# Editing a nanobody against a Bacillus cereus Y domain protein

The target is a two component regulator three Y domain-containing protein from Bacillus cereus, possibly a single domain of it.

Target sequence: MSVYAKDADSKAQQESMKTNIFQVKTSEKVTSVDITRDIETPKVGQGITFTGKAEGSSQPVYQFWVKEDGKWRMAQDYSKTNVFKYTLNKNGEYNVSVYAKDADSKAQQESMKVQVLTIR

Starting nanobody: EVQLQASGGGFVQPGGSLRLSCAASGYDFKDYASGWFRQAPGKEREFVSAISDSSGGSTYYADSVKGRFTISRDNSKNTVYLQMNSLRAEDTATYYCAPLRRLFPDGDVIVYDYWGQGTQVTVSS

Folding the sequences together gives this model.
């Protein structure tokens, strides 16, 4: 079942959304993104490094989200940094997703990928 | 000004079909994911379906509507649609559309707080 949440910062996001109407976009596009991790079977308390890799753009930017205890949060907002480090604090199932787009793109994303991992 | 006009609701018997439309203006529609939501009297507004922005091509559905409802979009008309088939009494609600800030791979969403008046769907024998 999908979970619906309202954006707590919605007024600021509404004004950003309106501003985007007046910009002309002629950028490259990301055609795919992949996500890998350095530890296949992590344990509680262990730091994991996730790496995103986009194709199709010479200037990709990456955004990382994590799902913990059934709730998504933004872990790392759009930037050129394609590496996200995360420490798992309890057993359970986690989702880590990466979204990628060209730095000049006004789209919410151009590609995305998710990893699911279980800590026992 | 961001505006969202949902239409196409009405009265229909169980098993019937309706097609909802939501015309968007005041923002660059093609760059945003869109969602349909519904609210029955006395209940919280709930997620129905989502479609990614023009670069994505992904669609998502609440379990209660999978296989019966189909979301689509026409960026040339700034419009998102919801085709509702095999309607049931439990589908009775006011249906709203909204742009999404984030659409997740599992179908979860974060919605911008823009809501039009919605369109009423009533399914009754």
């Amino acid at each position: 079942m999908s979970v619906y949440a309202k954006d707590a910062d919605s007024k600021a996001q509404q004004e950003s959304m309106k501003t985007n109407i007046f910009q002309v976009k002629t950028s490259e596009k990301v055609t795919s993104v992949d996500i890998t991790r350095d530890i296949e079977t992590p344990k509680v308390g262990q730091g994991i490094t996730f790496t995103g890799k986009a194709e199709g753009s010479s200037q990709p930017v990456y955004q990382f989200w994590v799902k913990e205890d059934g709730k998504w949060r933004m872990a790392q907002d759009y930037s050129k940094t394609n590496v996200f480090k995360y420490t798992l604090n309890k057993n359970g199932e986690y989702n880590v997703s990466v979204y990628a787009k060209d730095a000049d793109s006004k789209a919410q994303q151009e590609s995305m990928k998710v990893q699911v991992l279980t800590i026992r | 000004e961001v505006q969202l006009q949902a239409s196409g609701g009405g009265f229909v018997q169980p098993g019937g079909s309706l097609r909802l439309s939501c015309a968007a203006s005041g923002y660059d529609f093609k760059d945003y994911a869109s969602g349909w939501f519904r609210q029955a009297p006395g209940k919280e507004r709930e997620f129905v379906s989502a479609i990614s922005d023009s670069s994505g091509g992904s669609t998502y559905y609440a379990d209660s509507v999978k296989g019966r409802f189909t979301i689509s979009r026409d960026n040339s008309k700034n419009t998102v649609y919801l085709q509702m088939n095999s309607l049931r009494a439990e589908d009775t609600a006011t249906y709203y559309c909204a742009p999404l800030r984030r659409l997740f791979p599992d179908g979860d969403v974060i919605v911008y707080d823009y809501w039009g008046q919605g369109t009423q769907v009533t399914v009754s024998s």

Every structure and binding outcome here is computed, not measured. Numbering runs sequentially along each chain, without an antibody scheme.

The starting design binds mostly through CDR3. Its Arg102 and Phe104 lie against target Trp65, while Phe104, Asp106 and Asp108 meet target Trp72. Both aspartates form salt bridges with target Lys67, and CDR1 rests against the target loop around Gln108. Each variant is compared with the parent, the best design so far. Edited residues are always the binder's.

## 1. Ala33 and Arg102

Asparagine goes in place of Ala33, whose backbone hydrogen-bonds to target Gln108, and lysine in place of Arg102, which bonds to target Gln63, Gln108 and Gln109 and lies against Trp65 and Tyr99.

The model says the pair strengthens the interface, and both edits are kept. The pose shifts, and Asn33 adds a side-chain bond to Gln108. Lys102 retains Gln63 and the aromatic contacts but releases the loop. The new amide may help, though neither edit is isolated.

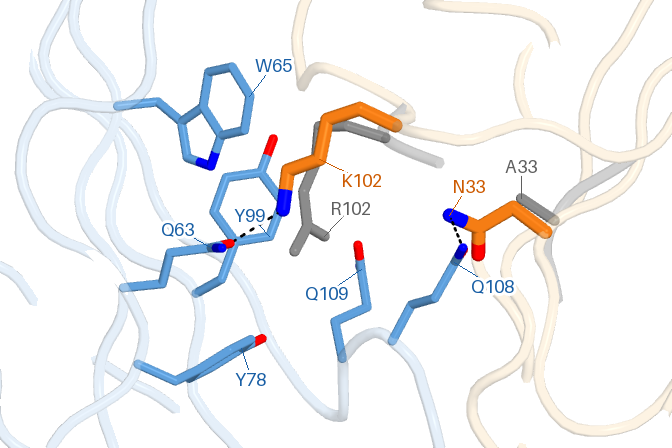
Asn33 and Lys102 near target Gln63, Trp65, Tyr99 and Gln108, with old side chains gray, new ones orange and target residues blue. These views use one predicted model apiece and draw its polar contacts as dashes; the text follows the consensus of the predictions, so the two can differ.

## 2. Ser52

Aspartate goes in place of Ser52, a CDR2 residue that grazes target Gln109.

Swap it in and predicted binding ends up stronger, so this becomes the parent. Asp52 only brushes Gln109 and Met112, too little to explain the gain.

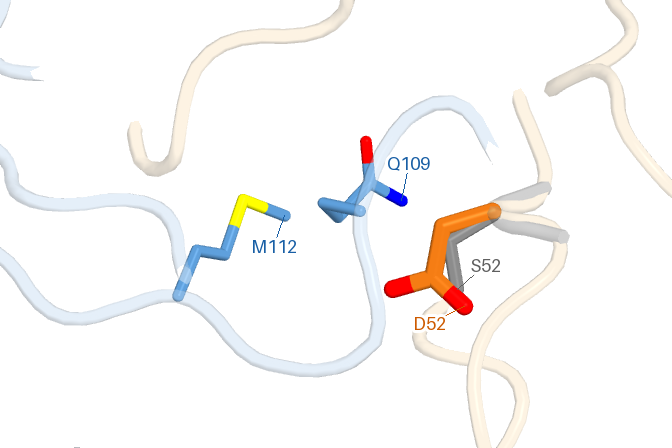
Aspartate in place of Ser52, overlaid on the new pose beside target Gln109 and Met112.

## 3. Arg101

Leucine goes in place of Arg101, which in this parent bonds to target Gln108 through its backbone.

The predicted direction for binding is sharply downward. The backbone bond survives, but binder Asp108 loses its bond to target Trp72. Arginine may supply useful charge or support the CDR3 conformation.

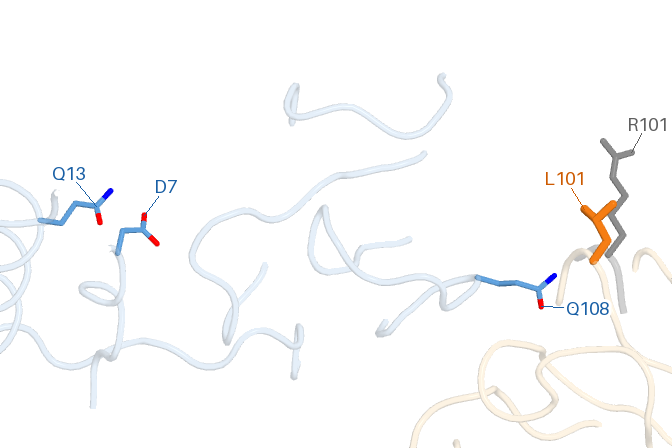
Leucine in place of Arg101, with target Asp7, Gln13 and Gln108.

## 4. Tyr32

Asparagine goes in place of Tyr32, whose ring rests against target Gln108.

The model says this weakens the interface. Asn32 and binder Tyr112 gain bonds to Gln108, but the pose shifts and the backbones of Asn33 and Arg101 lose theirs. Binder Tyr60 also leaves target Met112. The ring probably helps seat the target loop.

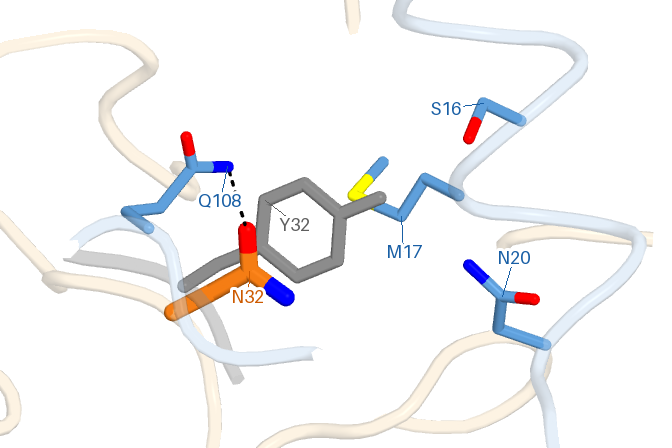
Asparagine in place of Tyr32, with target Met17, Asn20 and Gln108.

## 5. Asp28 and Phe104

Glycine goes in place of Asp28, which has no persistent target contact, and leucine in place of Phe104, which lies against target Trp65 and Trp72.

With both, the design is expected to bind far more weakly, and no reliable pose emerges. Losing a flat ring beside the tryptophans is a plausible cause, but glycine could also loosen CDR1.

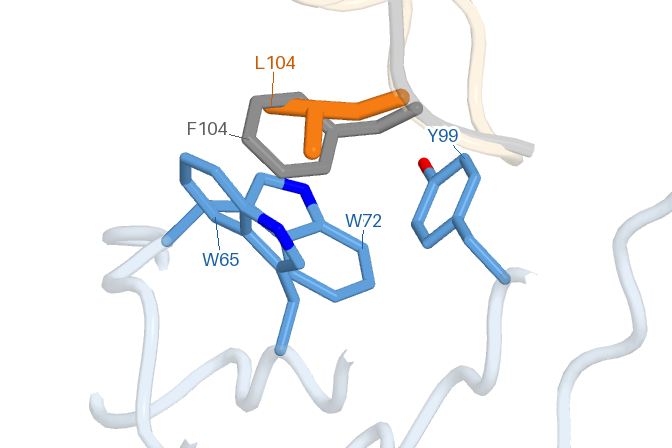
Leucine in place of Phe104, with target Trp65, Trp72 and Tyr99.

## 6. Asp52 and Ile110

Serine returns in place of Asp52, which brushes target Gln109 and Met112. Valine goes in place of Ile110, which touches target Trp65.

Predicted binding moves downward. The shorter valine no longer reaches Trp65. Binder Asp53 gains a bond to the target Gln109 backbone, but the Tyr60 contact and the Asp108 bond to target Trp72 disappear. Undoing variant 2 may account for the drop, so valine's share is uncertain.

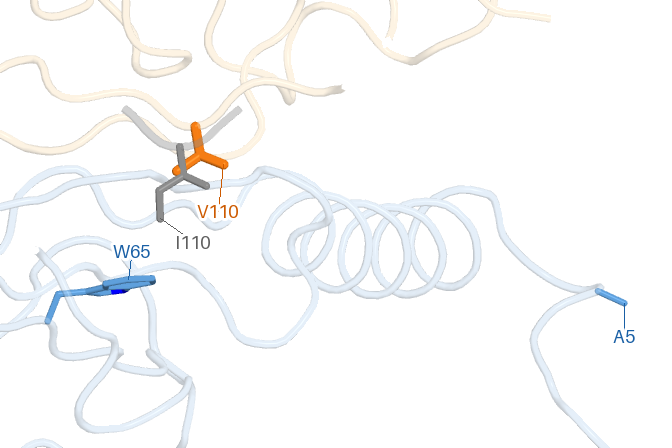
Valine in place of Ile110, with target Ala5 and Trp65.

## 7. Tyr112

Glutamine goes in place of Tyr112, which lightly touches target Gln108.

The model reports a weaker interface. Gln112 finds no lasting partner and the pose shifts. The ring may brace CDR3, though the contacts say little.

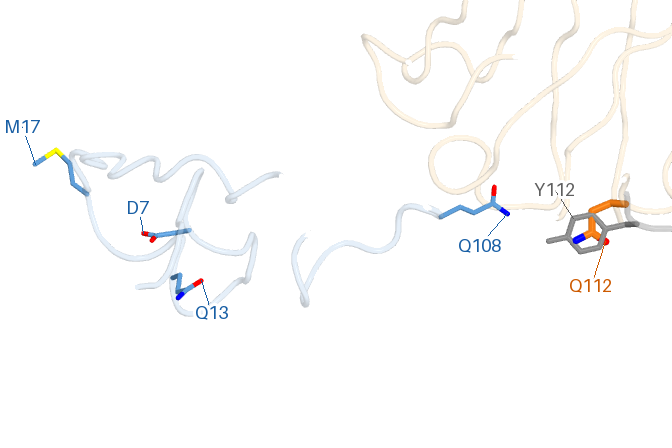
Glutamine in place of Tyr112, with target Gln13, Met17 and Gln108.

## 8. Phe104 and Asp113

Isoleucine goes in place of Phe104, the neighbour of target Trp65 and Trp72. Glutamine goes in place of Asp113, which has no stable target contact in this parent.

Swap these in and predicted binding falls steeply, with no trustworthy placement. A branched aliphatic chain may fit the tryptophans poorly, although the second edit could contribute.

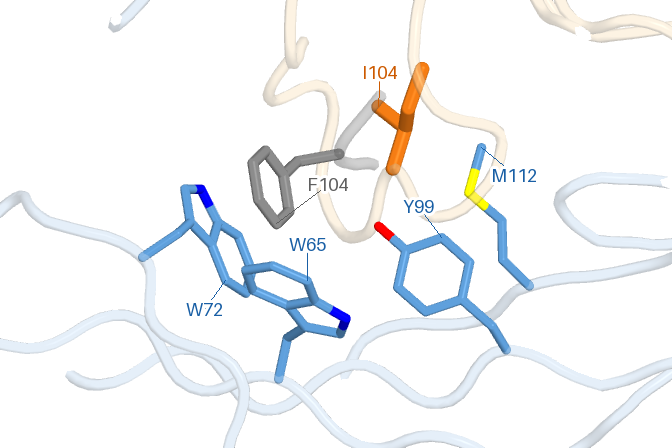
Isoleucine in place of Phe104, laid onto the parent's pose beside target Trp65 and Trp72.

## 9. Gly107

Alanine goes in place of Gly107, which sits between the CDR3 aspartates and holds no regular target contact.

The predicted direction is far downward, and the model cannot settle on a pose. Glycine allows backbone angles that alanine resists, so it probably permits the turn that positions Asp106 and Asp108.

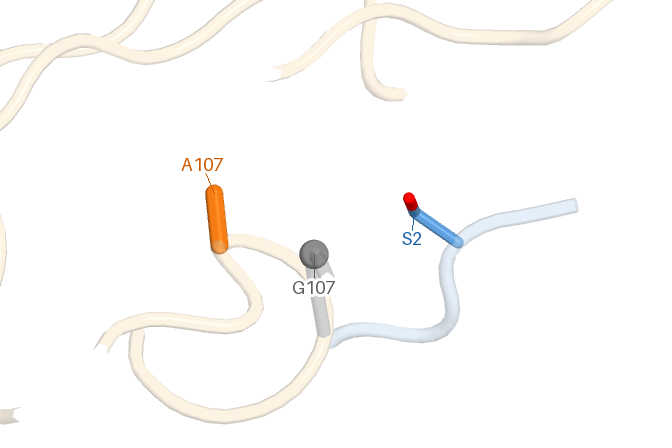
Alanine in place of Gly107, laid onto the parent's pose near target Ser2.

## 10. Arg101

Tyrosine goes in place of Arg101, whose backbone bonds to target Gln108.

The model says the interface weakens. Tyr101 meets target Lys6 and Trp65, and contacts appear at the target's N-terminus. However, residues 33 and 101 lose their bonds to Gln108, and Tyr60 leaves target Met112. As with leucine, an uncharged replacement seems to unsettle contacts elsewhere.

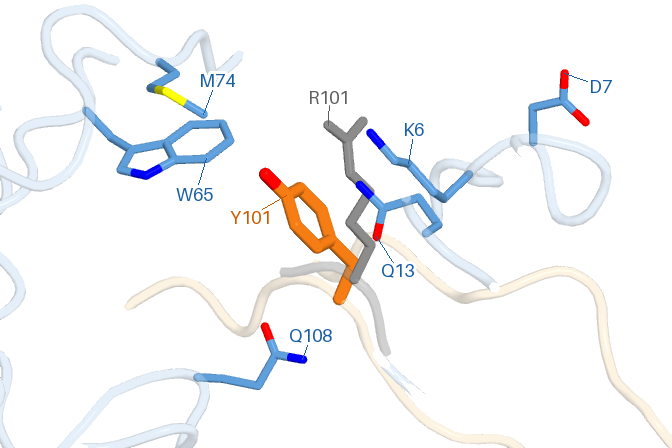
Tyrosine in place of Arg101, with target Lys6, Trp65 and Gln108.

## 11. Asp53

Proline goes in place of Asp53, which hydrogen-bonds to target Gln109 and the Gln108 backbone.

This yields a stronger predicted binder and a new parent. Pro53 gives up those bonds and rests against target Ala107. Its ring may stiffen CDR2 and suit that small nonpolar neighbour, while avoiding the cost of burying a charge.

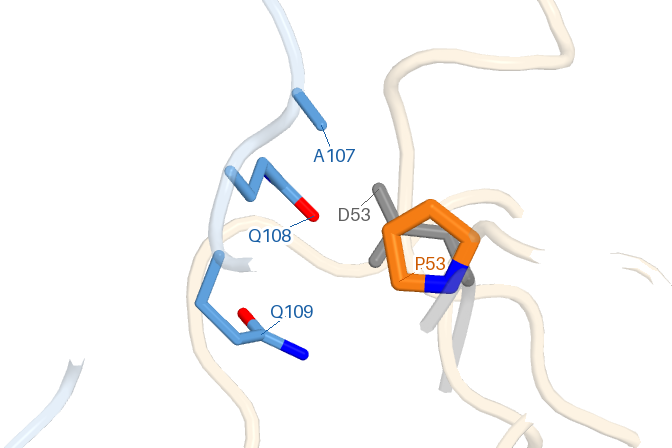
Proline in place of Asp53, with target Ala107, Gln108 and Gln109.

## 12. Asn33

Isoleucine goes in place of Asn33, whose side chain now bonds to target Gln108 and Gln109.

Computed binding heads downward. Ile33 keeps the backbone bond and touches both glutamines, but its side chain cannot hydrogen-bond. The pose shifts, binder Leu103 leaves target Met112, and Asp108 loses its bond to target Trp72. The glutamines appear to prefer an amide partner.

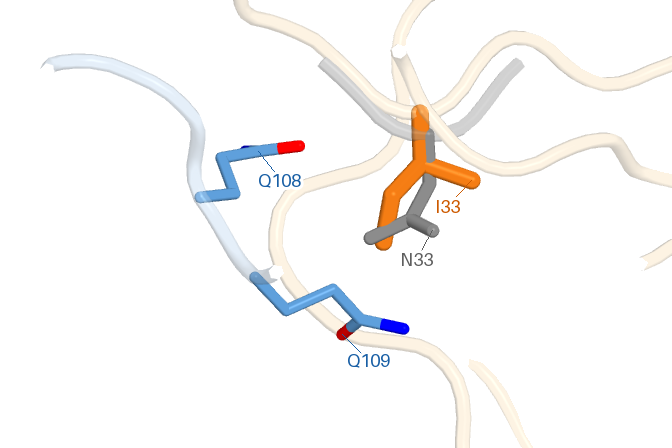
Isoleucine in place of Asn33, with target Gln108 and Gln109.

## 13. Ser55 and Ile110

Glycine goes in place of Ser55 and lysine in place of Ile110. Neither old residue keeps a target contact in this parent.

The model says the interface strengthens, and both edits carry forward. Gly55 stays out of contact, while Lys110 reaches target Trp65. A long, positively charged chain suits an indole ring, but glycine may also ease the CDR2 turn.

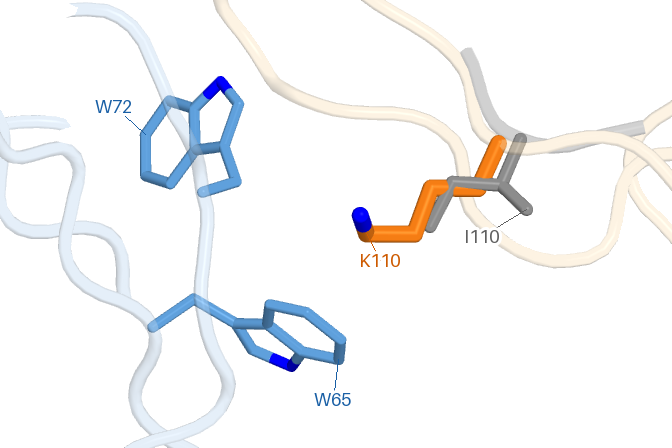
Lysine in place of Ile110, with target Trp65 and Trp72.

## 14. Asn33 and Phe104

Tyrosine goes in place of Asn33, the partner of target Gln108 and Gln109, and leucine in place of Phe104, beside target Trp65 and Trp72.

Together they give a much weaker predicted binder. Both still touch those neighbours, but the side-chain bonds at 33 vanish and the pose shifts. Binder Asp108 loses its salt bridge to target Lys67 and its bond to Trp72. Either edit could be responsible.

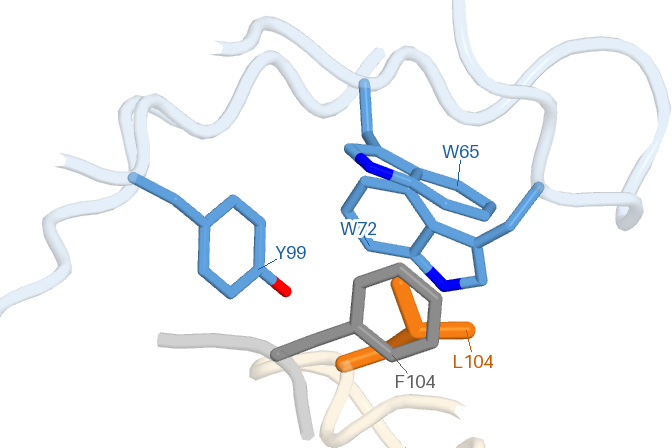
Leucine in place of Phe104, overlaid on the new pose with target Trp65, Trp72 and Tyr99.

## 15. Asp31 and Asp52

Asparagine goes in place of Asp31, which touches target Lys106 and Ala107 and shares a backbone bond with Gln108. Tyrosine goes in place of Asp52, which skims target Gln109.

The predicted direction is downward. Asn31 adds a bond to the Ala107 backbone, and Tyr52 lies against Gln109 and Met112. Yet the pose shifts, costing the Leu103 contact with target Met112 and the Asp108 bond to target Trp72. Added bulk or lost negative charge may be the cause.

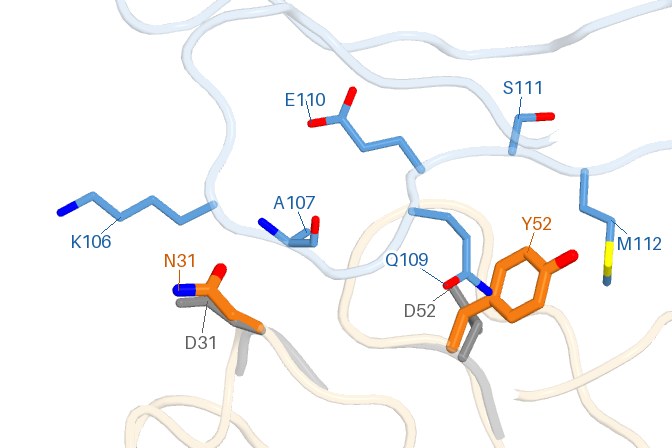
Asn31 and Tyr52, with target Lys106, Ala107, Gln109 and Met112.

## 16. Asp52

Proline goes in place of Asp52, at the fringe of target Gln109.

The model finds a weaker interface. Pro52 remains marginal, and binder Ser54 gains a backbone bond to target Lys29. These contacts do not explain the loss.

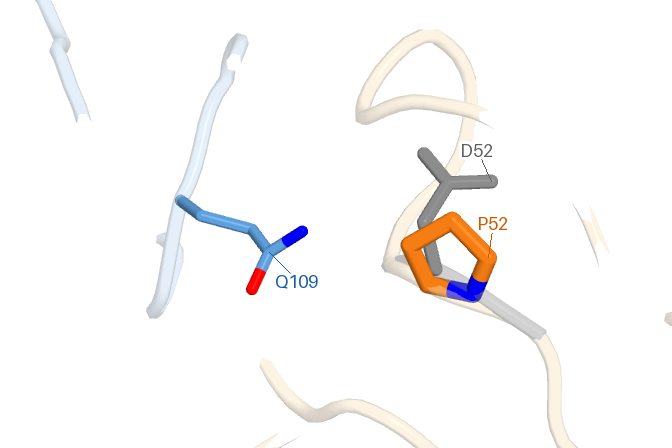
Proline in place of Asp52, overlaid on the new pose beside target Gln109.

## 17. Asp106 and Asp108

Tyrosine goes in place of Asp106 and glycine in place of Asp108. Each aspartate forms a salt bridge with target Lys67, and each touches and hydrogen-bonds to Trp72.

With this swap, predicted binding is far weaker and no dependable pose remains. Removing both carboxylates likely dismantles an anchor, though their separate contributions are unknown.

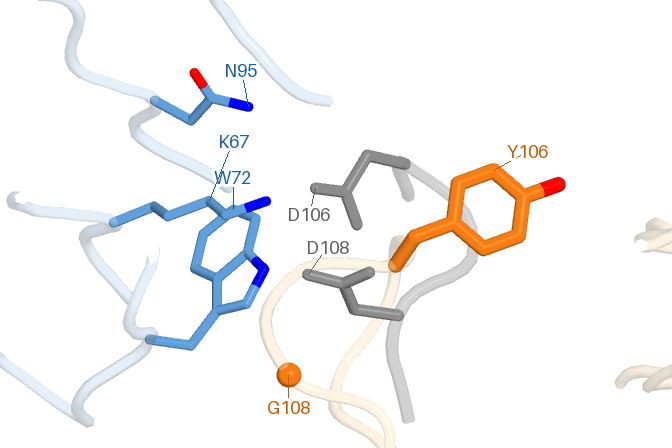
Tyr106 and Gly108, laid onto the parent's pose beside target Lys67 and Trp72.

## What this target wants

Variant 13 is the best overall, with a confidently modelled interface and far better predicted binding than the start. It carries Asn33, Asp52, Pro53, Gly55, Lys102 and Lys110.

Final sequence: EVQLQASGGGFVQPGGSLRLSCAASGYDFKDYNSGWFRQAPGKEREFVSAIDPSGGGSTYYADSVKGRFTISRDNSKNTVYLQMNSLRAEDTATYYCAPLRKLFPDGDVKVYDYWGQGTQVTVSS

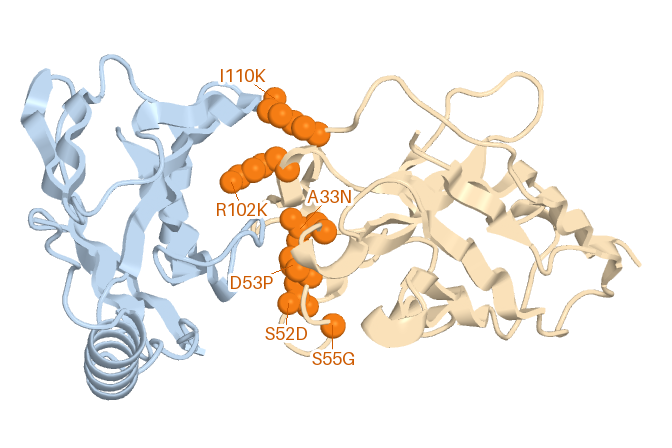
The final complex, with the target pale blue, the binder pale orange and changed side chains as orange spheres.

The predictions favor a CDR3 that covers the target's aromatic strand surface. Binder Phe104 lies against Trp65 and Trp72, Lys102 and Lys110 offer long cationic chains to Trp65, and Leu103 and Pro105 cover Met112. Target Lys67 and Trp72 appear to want carboxylates at binder 106 and 108, joined by glycine. Several of these preferences, including Phe104, rest on paired edits.

At the target loop around Gln108, the predictions favor backbone bonds from binder 31, 33, 100 and 101, with a ring at 32, an amide at 33 and proline at 53. They also favor Asp52, Arg101 and Tyr112, despite sparse side-chain contacts.

They argue against aliphatic replacements at 104, hydrophobic ones at 33 or 101, a side chain at 107, and new local contacts that displace the bonds to target Gln108 or Trp72.